Designing an antibody Fv against the HicA toxin

The target is HicA, the toxin of a toxin-antitoxin system from Microbacteriaceae, and the sequence used may cover only one domain. The site spans helices and their neighbouring loops, with a mix of charged, polar and hydrophobic side chains.

Target sequence: MAAPQNITPDSRQILDQIEYHATTHKIGWNDLVTMLKEVAEVEESHGGGKIDVHLGNQRLEIRRPDGVPVSEATVLEVRRMFKHAGWMG

Starting antibody: VH: QVQLQQSGPEDVKPGASVKISCKASGYSSDDSFLNLNWVKQSPGKGLEWLAHIEDDGDTNYNPSLKSRATLTVDKSSSTVYLELRSLTSEDSSVYYCARYVLDDSNTLTVYWGQGTTVTVSS VL: DIVMTQTPSSLPVSLGDQASISCRSSQSLKDGFSPIKLEWYLQKPGQSPKLLIYKASDRASGVPDRFSGSGSGTDFTLKISRVEAEDLGIYYCFQNLRYPGTFGAGTKLELK

Computed backbone of the complex, before any changes:
Amino acid sequence: MAAPQNITPDSRQILDQIEYHATTHKIGWNDLVTMLKEVAEVEESHGGGKIDVHLGNQRLEIRRPDGVPVSEATVLEVRRMFKHAGWMG
Amino acid sequence: QVQLQQSGPEDVKPGASVKISCKASGYSSDDSFLNLNWVKQSPGKGLEWLAHIEDDGDTNYNPSLKSRATLTVDKSSSTVYLELRSLTSEDSSVYYCARYVLDDSNTLTVYWGQGTTVTVSS
Amino acid sequence: DIVMTQTPSSLPVSLGDQASISCRSSQSLKDGFSPIKLEWYLQKPGQSPKLLIYKASDRASGVPDRFSGSGSGTDFTLKISRVEAEDLGIYYCFQNLRYPGTFGAGTKLELK
Repeated sequence: MAAPQNITPDSRQILDQIEYHATTHKIGWNDLVTMLKEVAEVEESHGGGKIDVHLGNQRLEIRRPDGVPVSEATVLEVRRMFKHAGWMG
Repeated sequence: QVQLQQSGPEDVKPGASVKISCKASGYSSDDSFLNLNWVKQSPGKGLEWLAHIEDDGDTNYNPSLKSRATLTVDKSSSTVYLELRSLTSEDSSVYYCARYVLDDSNTLTVYWGQGTTVTVSS
Repeated sequence: DIVMTQTPSSLPVSLGDQASISCRSSQSLKDGFSPIKLEWYLQKPGQSPKLLIYKASDRASGVPDRFSGSGSGTDFTLKISRVEAEDLGIYYCFQNLRYPGTFGAGTKLELK
């Protein structure tokens, strides 16, 4: 599986926050979805209340939080998806 | 400000076990005391990475430990423990805990504990 | 395991000199779009190590701009543009791409 080669600076910042520390910074829903669209296949629900993310053989469903930011549990699930896809260590 | 406070020095005999603690404090992120590494420094031999516990509790160990180590967590005290078993004189070292943190500018730093000296002597 | 080879083992300098320390990895430290997993640390006598550089070239918080890192793939360099007394100590490179993470053997920066 080939990893994506081009990521915007803003999305790189989100990836660093996920990789190095799940609990220090608040990640907004829109920023998370924007980053995920750059590195994975993302399908959004009609109301925008959830997304399905596909990365290699990994699949993750994420629900939009009531308010901001996304929960620590959601950040850790995204981190786990990247780790199992083999490109976050 | 984040601080990592380690337990005090240990003097033990060969074959014994030791349990070293690393307590996180100094900010509102008690949930973030995980994602923590252990590093060994022997006199004159530099640094060796030993083990890592992720924020989700997943653990990774250096094979050099030969399954003699266990990481455990006490969430109520924000403390991570490294237990080392079947000690030999080669385990005499300073042991550090360390953790990566991004600052408000998304710039990385690493906080280190003060080190715990373990001396294994007959 | 990825082997990290540092040269030189000892680097005598005068204050104000430029210093250059090399680190070579046995495998590439670039993996897709992930950052290069190469870090530089300084350890002064009696102190815990301090992060200087991460991602091969990014300065850690509070590190002066006289420190710079470069390189990609397997060959990496730490440069100090003007050595100050507070820069003396032992420098280590570290890879964190694959478990186990591994350090170089160290370079002692010392006065002539």

Residues are numbered sequentially along each chain, not by an antibody convention. All structures and binding effects here are computed rather than measured, so they may be mistaken. Each mutant is built on, and compared with, the best design so far, called the template.

Is predicted binding worse or better with light-chain Phe33→Tyr? Neither; it is about the same. The phenylalanine lies against target Ala3, Pro4, Ile7, Leu15, Val39 and Trp87, whereas tyrosine meets Gln5 and Trp87. A new hydrogen bond from heavy-chain Asn106 to target Gln17 may help offset the lost packing. The template keeps phenylalanine.

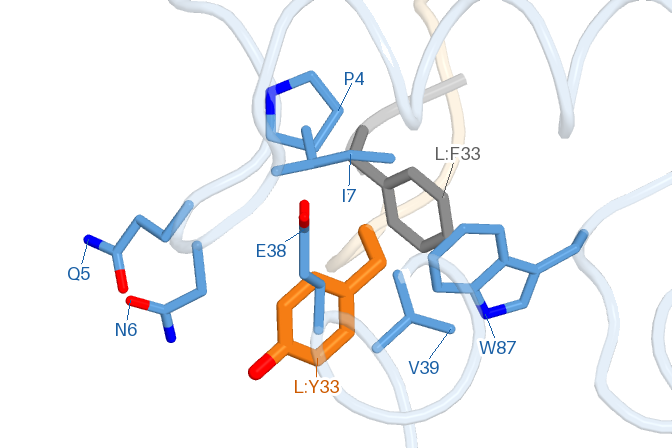
Light-chain Phe33→Tyr is shown near target Gln5, Ile7 and Trp87, with the old side chain gray, the new one orange and target residues blue. In every panel, a dashed line is a polar contact in that particular model; the text follows the consensus of the predictions, so the two can differ.

Does heavy-chain Asn35→Val/Val101→Trp/Asp104→Leu improve binding to the target? Yes, it is predicted to. Leu104 rests on target Thr24, where the aspartate only grazed target His25. However, position 35 loses its hydrogen bond to the backbone of target Tyr20, and position 101 loses contact with target His21. The new packing may help, but no single change can be credited. All three enter the template.

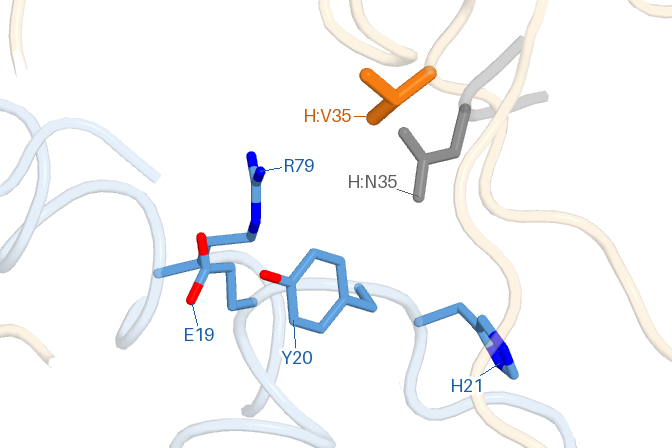
Heavy-chain Asn35→Val is shown with target Glu19, Tyr20, His21 and Arg79.

Does heavy-chain Tyr100→Asp/light-chain Phe33→Leu leave the target bound more firmly than the template does? No, far less firmly in the prediction. Heavy-chain Tyr100 had leaned on target Tyr20, and light-chain Phe33 on the hydrophobic patch around target Leu15 and Trp87. The mutant cannot be placed reliably on the target, so its contacts are unknown. Losing either aromatic ring could be responsible, and the template retains both.

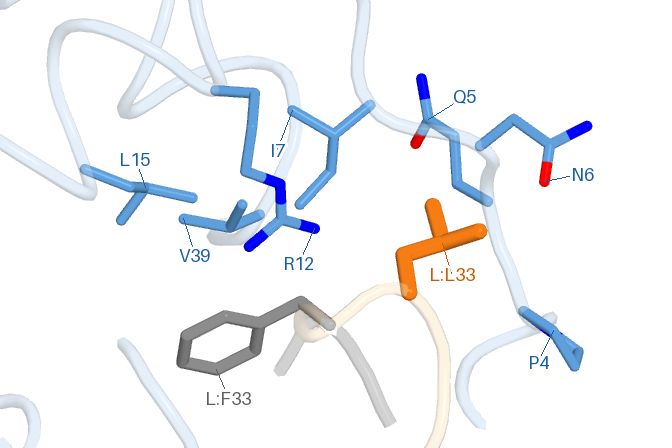
Light-chain Phe33→Leu is laid onto the earlier design's pose, near target Ile7, Leu15 and Val39.

Would you expect heavy-chain Glu54→Asp/light-chain Pro35→Phe to loosen the antibody's hold? No, the modelled hold tightens. The shorter acid keeps the salt bridges to target Arg79 and Lys83. The phenylalanine covers target Arg12 and Leu15, where proline hardly reached Arg12. Extra buried surface is a plausible reason, though the antibody also shifts, bringing heavy-chain Asp55 against target His21 and Leu76. Both changes carry forward.

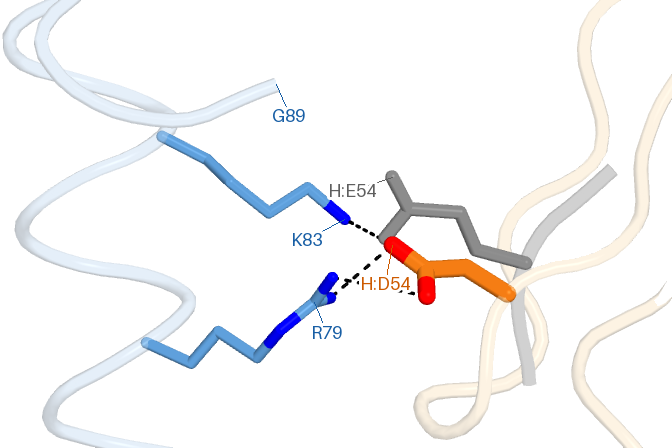
Heavy-chain Glu54→Asp is shown with target Arg79, Lys83 and Gly89.

Is binding worse or better with heavy-chain Ser32→Glu/Asp55→Leu and light-chain Arg98→Lys? Better, as computed. Glu32 reaches far enough to hydrogen-bond to target Thr23, which serine only brushed. Leu55 gives up a salt bridge to target Arg79 and a hydrogen bond to His21 but still lies against His21 and Leu76, a surface that may suit a nonpolar side chain. Light-chain position 98 makes no lasting contact either way. The three join the template together, their separate shares unknown.

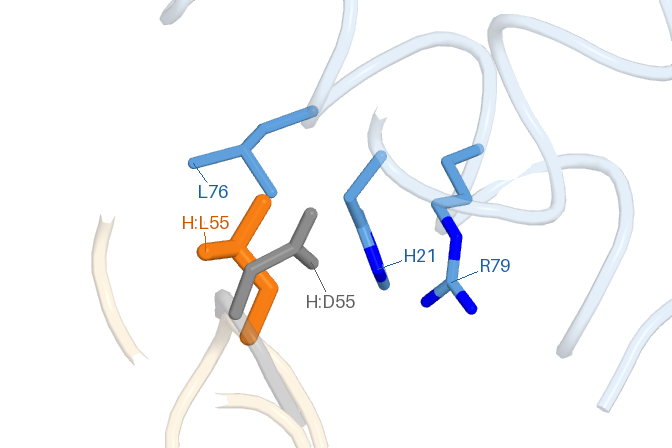
Heavy-chain Asp55→Leu is shown with target His21, Leu76 and Arg79.

Does light-chain Tyr99→Glu improve binding? No, it makes predicted binding far worse. The tyrosine rests against target Gly89 and hydrogen-bonds to its backbone. Glutamate instead pairs with target Lys83, but the antibody moves: heavy-chain Glu32 loses target Thr23, and heavy-chain Asp54 trades target Arg79 for Arg80. The new salt bridges apparently cannot repay the wider disturbance, and the change is dropped.

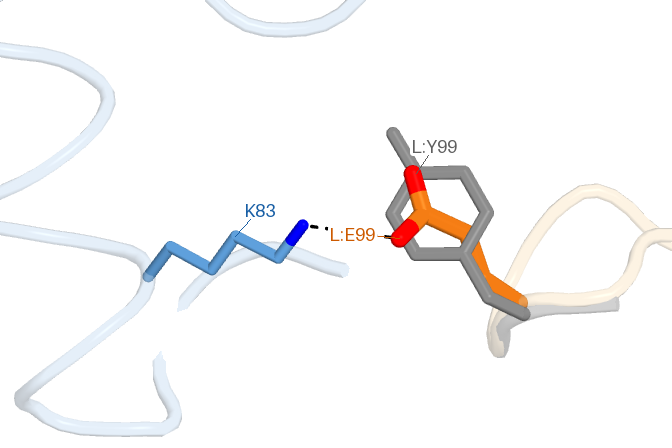
Light-chain Tyr99→Glu is shown near target Lys83, with the old binder laid onto the new pose.

Is the target held more firmly with heavy-chain Leu104→Ile and light-chain Lys37→Thr/Tyr99→Gly? No, it is predicted to be held much less firmly. Isoleucine, like leucine in this template, only skims target Thr24 and His25. Threonine loses the salt bridge to target Glu19, glycine loses the contacts with target Gly89, and the antibody shifts. The light-chain losses seem the likelier cause, and the template stands.

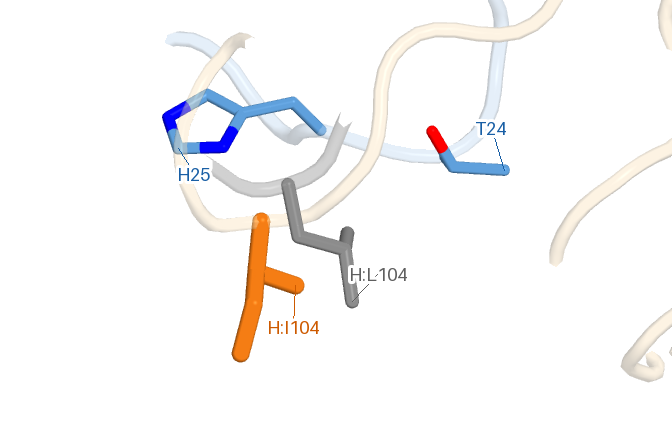
Heavy-chain Leu104→Ile is shown with target Thr24 and His25.

Would you expect heavy-chain Val35→Asn to loosen the hold? No, the computed hold tightens. Valine touches target His21, while the restored asparagine regains its hydrogen bond to the backbone of target Tyr20. Nearby, heavy-chain Trp101 settles on target His21, and heavy-chain Leu55 on target Ala22 and Arg79. This suggests that the earlier mutant introducing valine improved in spite of it. Asparagine returns to the template.

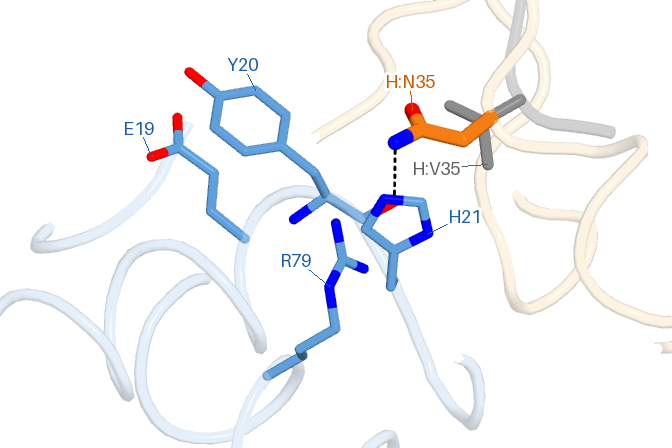
Heavy-chain Val35→Asn is shown with target Glu19, Tyr20, His21 and Arg79.

Is binding worse or better with heavy-chain Asp56→Met? Worse, by prediction. Aspartate touches target Leu76 and forms salt bridges with target Arg80 and Lys83. Methionine lies along Leu76 and Arg80 but has no charge to offer. Packing alone seems a poor substitute on this basic helix, so aspartate stays.

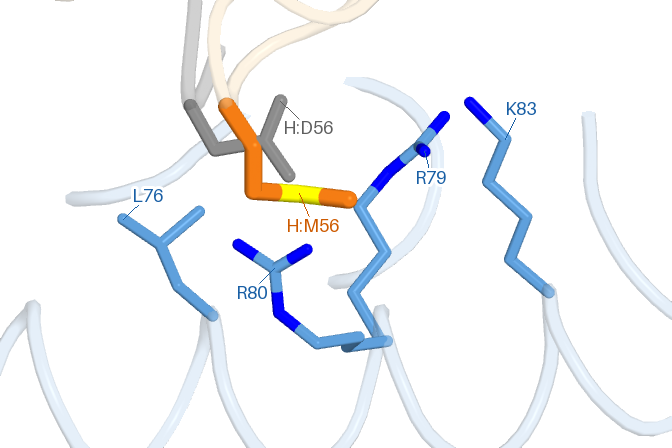
Heavy-chain Asp56→Met is shown with target Leu76, Arg79, Arg80 and Lys83.

Does light-chain Phe33→Trp improve binding? No, the predicted effect is roughly neutral. Tryptophan keeps target Ile7, Leu15, Phe82 and Trp87, adds Ala3, and loses Val39 and Met88. Together with the tyrosine result, this suggests that the patch accepts various aromatic rings without rewarding extra size. The template is unchanged.

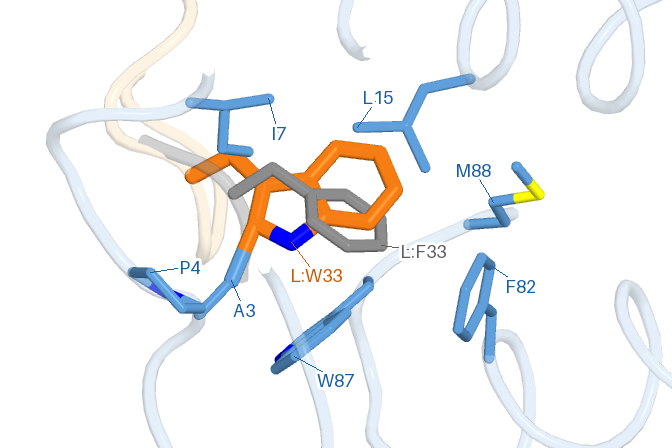
Light-chain Phe33→Trp is shown with target Ala3, Ile7, Leu15, Phe82 and Trp87.

Does heavy-chain Tyr100→Met/Leu102→Gln leave the target more firmly bound? No, the modelled binding is far weaker. Methionine still meets target Tyr20, as tyrosine did. Leu102 had nestled among target Asp16, Gln17, Tyr20 and His25, its backbone hydrogen-bonded to His21 and His25, whereas glutamine touches only target Ala22. The polar replacement probably unseats the loop, though the missing ring may also matter. Neither change is kept.

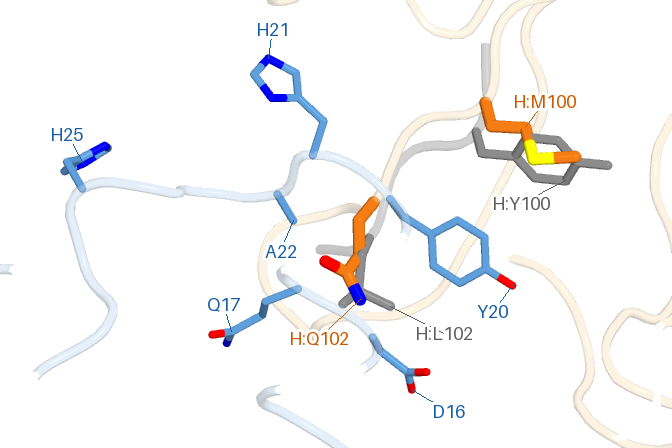
Heavy-chain Tyr100→Met/Leu102→Gln is shown with target Asp16, Gln17, Tyr20, Ala22 and His25.

Would you expect heavy-chain Asp31→Ser/Arg99→Tyr/Leu102→Tyr to loosen the hold? Yes, it is predicted to loosen. Serine removes a like-charge encounter with target Glu72, and Tyr102 keeps the leucine's contacts while adding a hydrogen bond to target Asp16. Tyr99, however, loses the arginine's hydrogen bond to the backbone of target Tyr20. That loss may outweigh the rest, but it is not tested alone. All three changes are set aside.

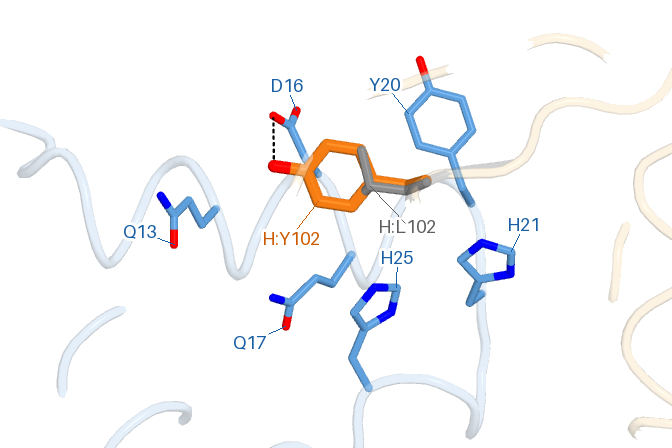
Heavy-chain Leu102→Tyr is shown with target Asp16, Gln17, Tyr20, His21 and His25.

Is binding worse or better with heavy-chain Leu108→Glu? The computed binding is worse. Both side chains lie against target Tyr20, but heavy-chain Asn35 loses its hydrogen bond to that residue's backbone in the mutant. A carboxylate is probably costly to shield from water beside an aromatic ring. Leucine remains.

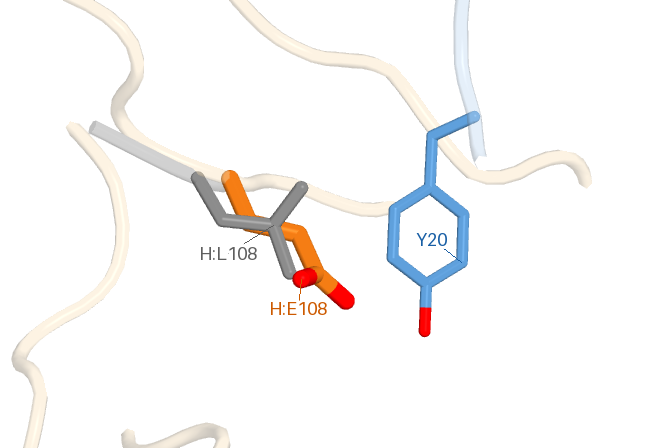
Heavy-chain Leu108→Glu is shown beside target Tyr20.

Does heavy-chain Asp54→Glu/light-chain Gly32→Trp improve binding? No, it is predicted to make binding worse. Glutamate keeps the bridges to target Arg79 and Lys83, but heavy-chain Asp56 and Asp58 lose theirs to Lys83. Tryptophan reaches target Ala3, Pro4 and Leu55 while forfeiting the glycine's backbone-to-backbone hydrogen bond with target Trp87. Either disruption could explain the result, and neither change is adopted.

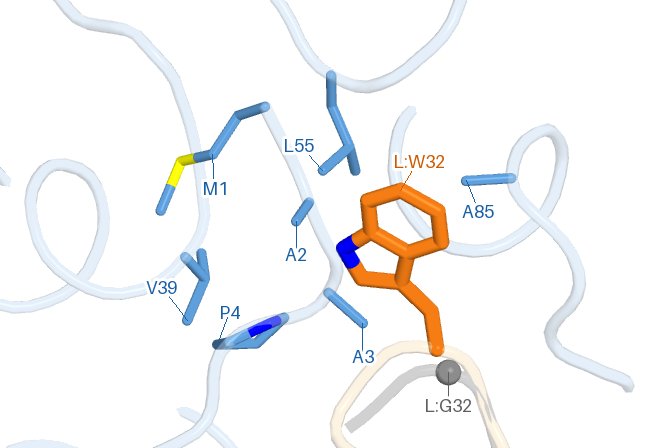
Light-chain Gly32→Trp is shown with target Ala3, Pro4 and Leu55.

Is the target bound more firmly with heavy-chain Glu32→Trp? No, less firmly according to the prediction. In this template, glutamate makes a web of side-chain and backbone hydrogen bonds with the target loop from His21 to Thr24. Tryptophan cannot accept those bonds and finds no stable contact, which likely explains the decline. Glutamate stays.

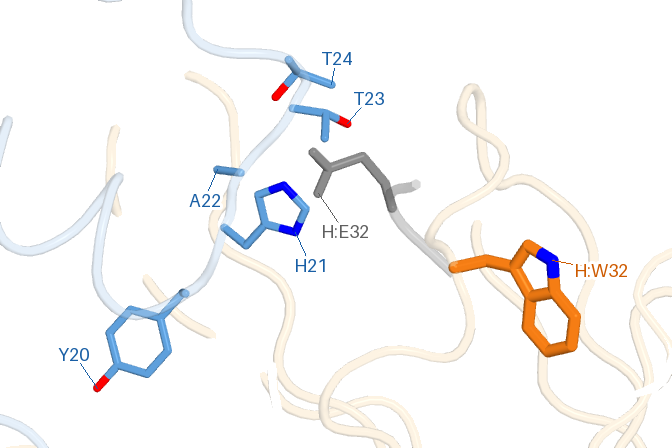
Heavy-chain Glu32→Trp is shown with target His21, Ala22, Thr23 and Thr24.

Would you expect light-chain Phe35→Tyr to loosen the hold? No, the modelled hold is essentially unchanged. Tyrosine stays against target Arg12 and hydrogen-bonds to its backbone and to target Asp16, but loses the phenylalanine's contact with target Leu15. Gains and losses appear to cancel, and the template keeps phenylalanine.

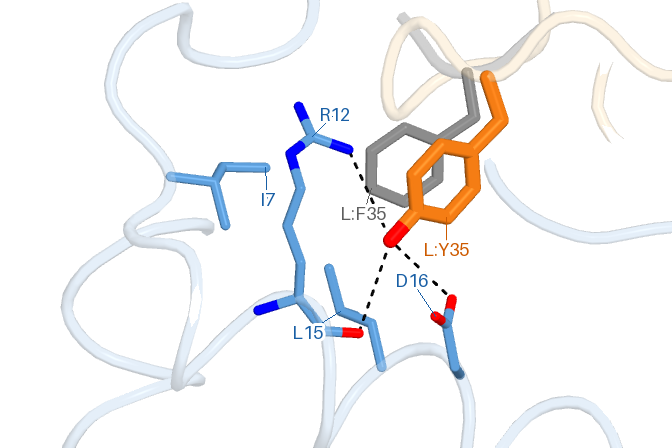
Light-chain Phe35→Tyr is shown with target Ile7, Arg12, Leu15 and Asp16.

Is binding worse or better with heavy-chain Ser29→Tyr? Neither; the prediction is about the same. Serine hydrogen-bonds to target Thr23, while tyrosine makes no persistent contact. That bond seems dispensable, perhaps because heavy-chain Glu32 already holds the same loop. Serine is retained.

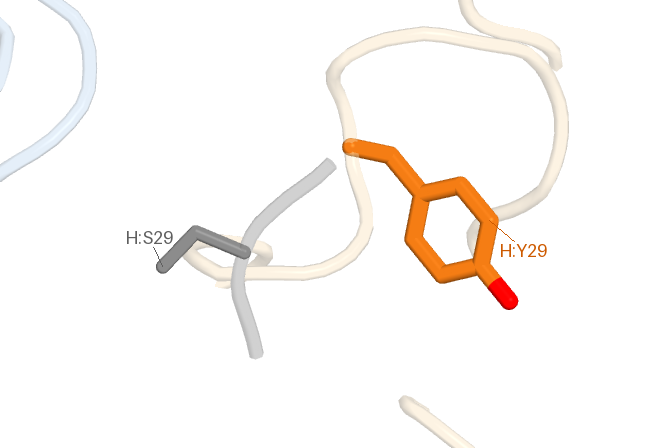
Heavy-chain Ser29→Tyr is shown with the old binder laid onto the new pose and no target residue close enough to draw.

The best design overall is the template formed when heavy-chain Asn35 is restored, and it is predicted to bind far better than the starting antibody, with a confidently modelled interface. It carries heavy-chain Ser32→Glu/Glu54→Asp/Asp55→Leu/Val101→Trp/Asp104→Leu and light-chain Pro35→Phe/Arg98→Lys.

Final antibody: VH: QVQLQQSGPEDVKPGASVKISCKASGYSSDDEFLNLNWVKQSPGKGLEWLAHIDLDGDTNYNPSLKSRATLTVDKSSSTVYLELRSLTSEDSSVYYCARYWLDLSNTLTVYWGQGTTVTVSS VL: DIVMTQTPSSLPVSLGDQASISCRSSQSLKDGFSFIKLEWYLQKPGQSPKLLIYKASDRASGVPDRFSGSGSGTDFTLKISRVEAEDLGIYYCFQNLKYPGTFGAGTKLELK

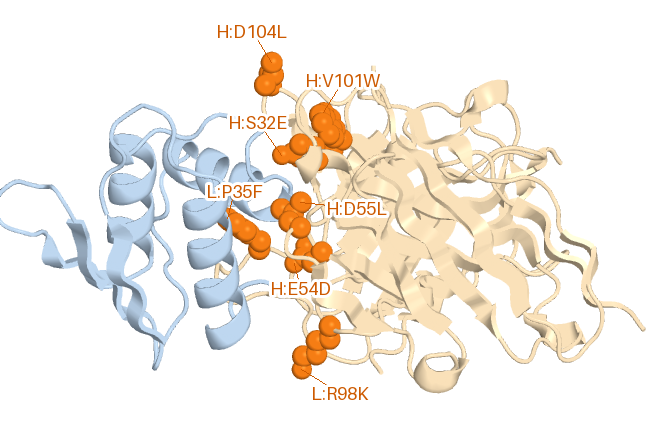
The whole final complex is shown with the target pale blue, the binder pale orange and the side chains that differ from the start as orange spheres.

Around target Tyr20, the predictions favor nonpolar or aromatic packing from heavy-chain Tyr100, Leu102 and Leu108, with hydrogen-bond donors at heavy-chain positions 35 and 99 facing the target backbone. They favor a long hydrogen-bond acceptor, heavy-chain Glu32, at the adjoining target loop. Opposite target Arg79, Arg80 and Lys83, they favor aspartates at heavy-chain positions 54, 56 and 58, with a leucine at 55 against target His21 and Leu76.

On the light chain, the predictions favor aromatic rings at positions 33 and 35 near target Leu15, a small Gly32, Lys37 opposite target Glu19, and keeping Tyr99. Several of these preferences rest on grouped changes and are therefore less certain. The predictions argue against making the packing around target Tyr20 polar or charged, removing the acid at heavy-chain position 56, or trading established hydrogen bonds at the heart of the site for bulk or a new salt bridge.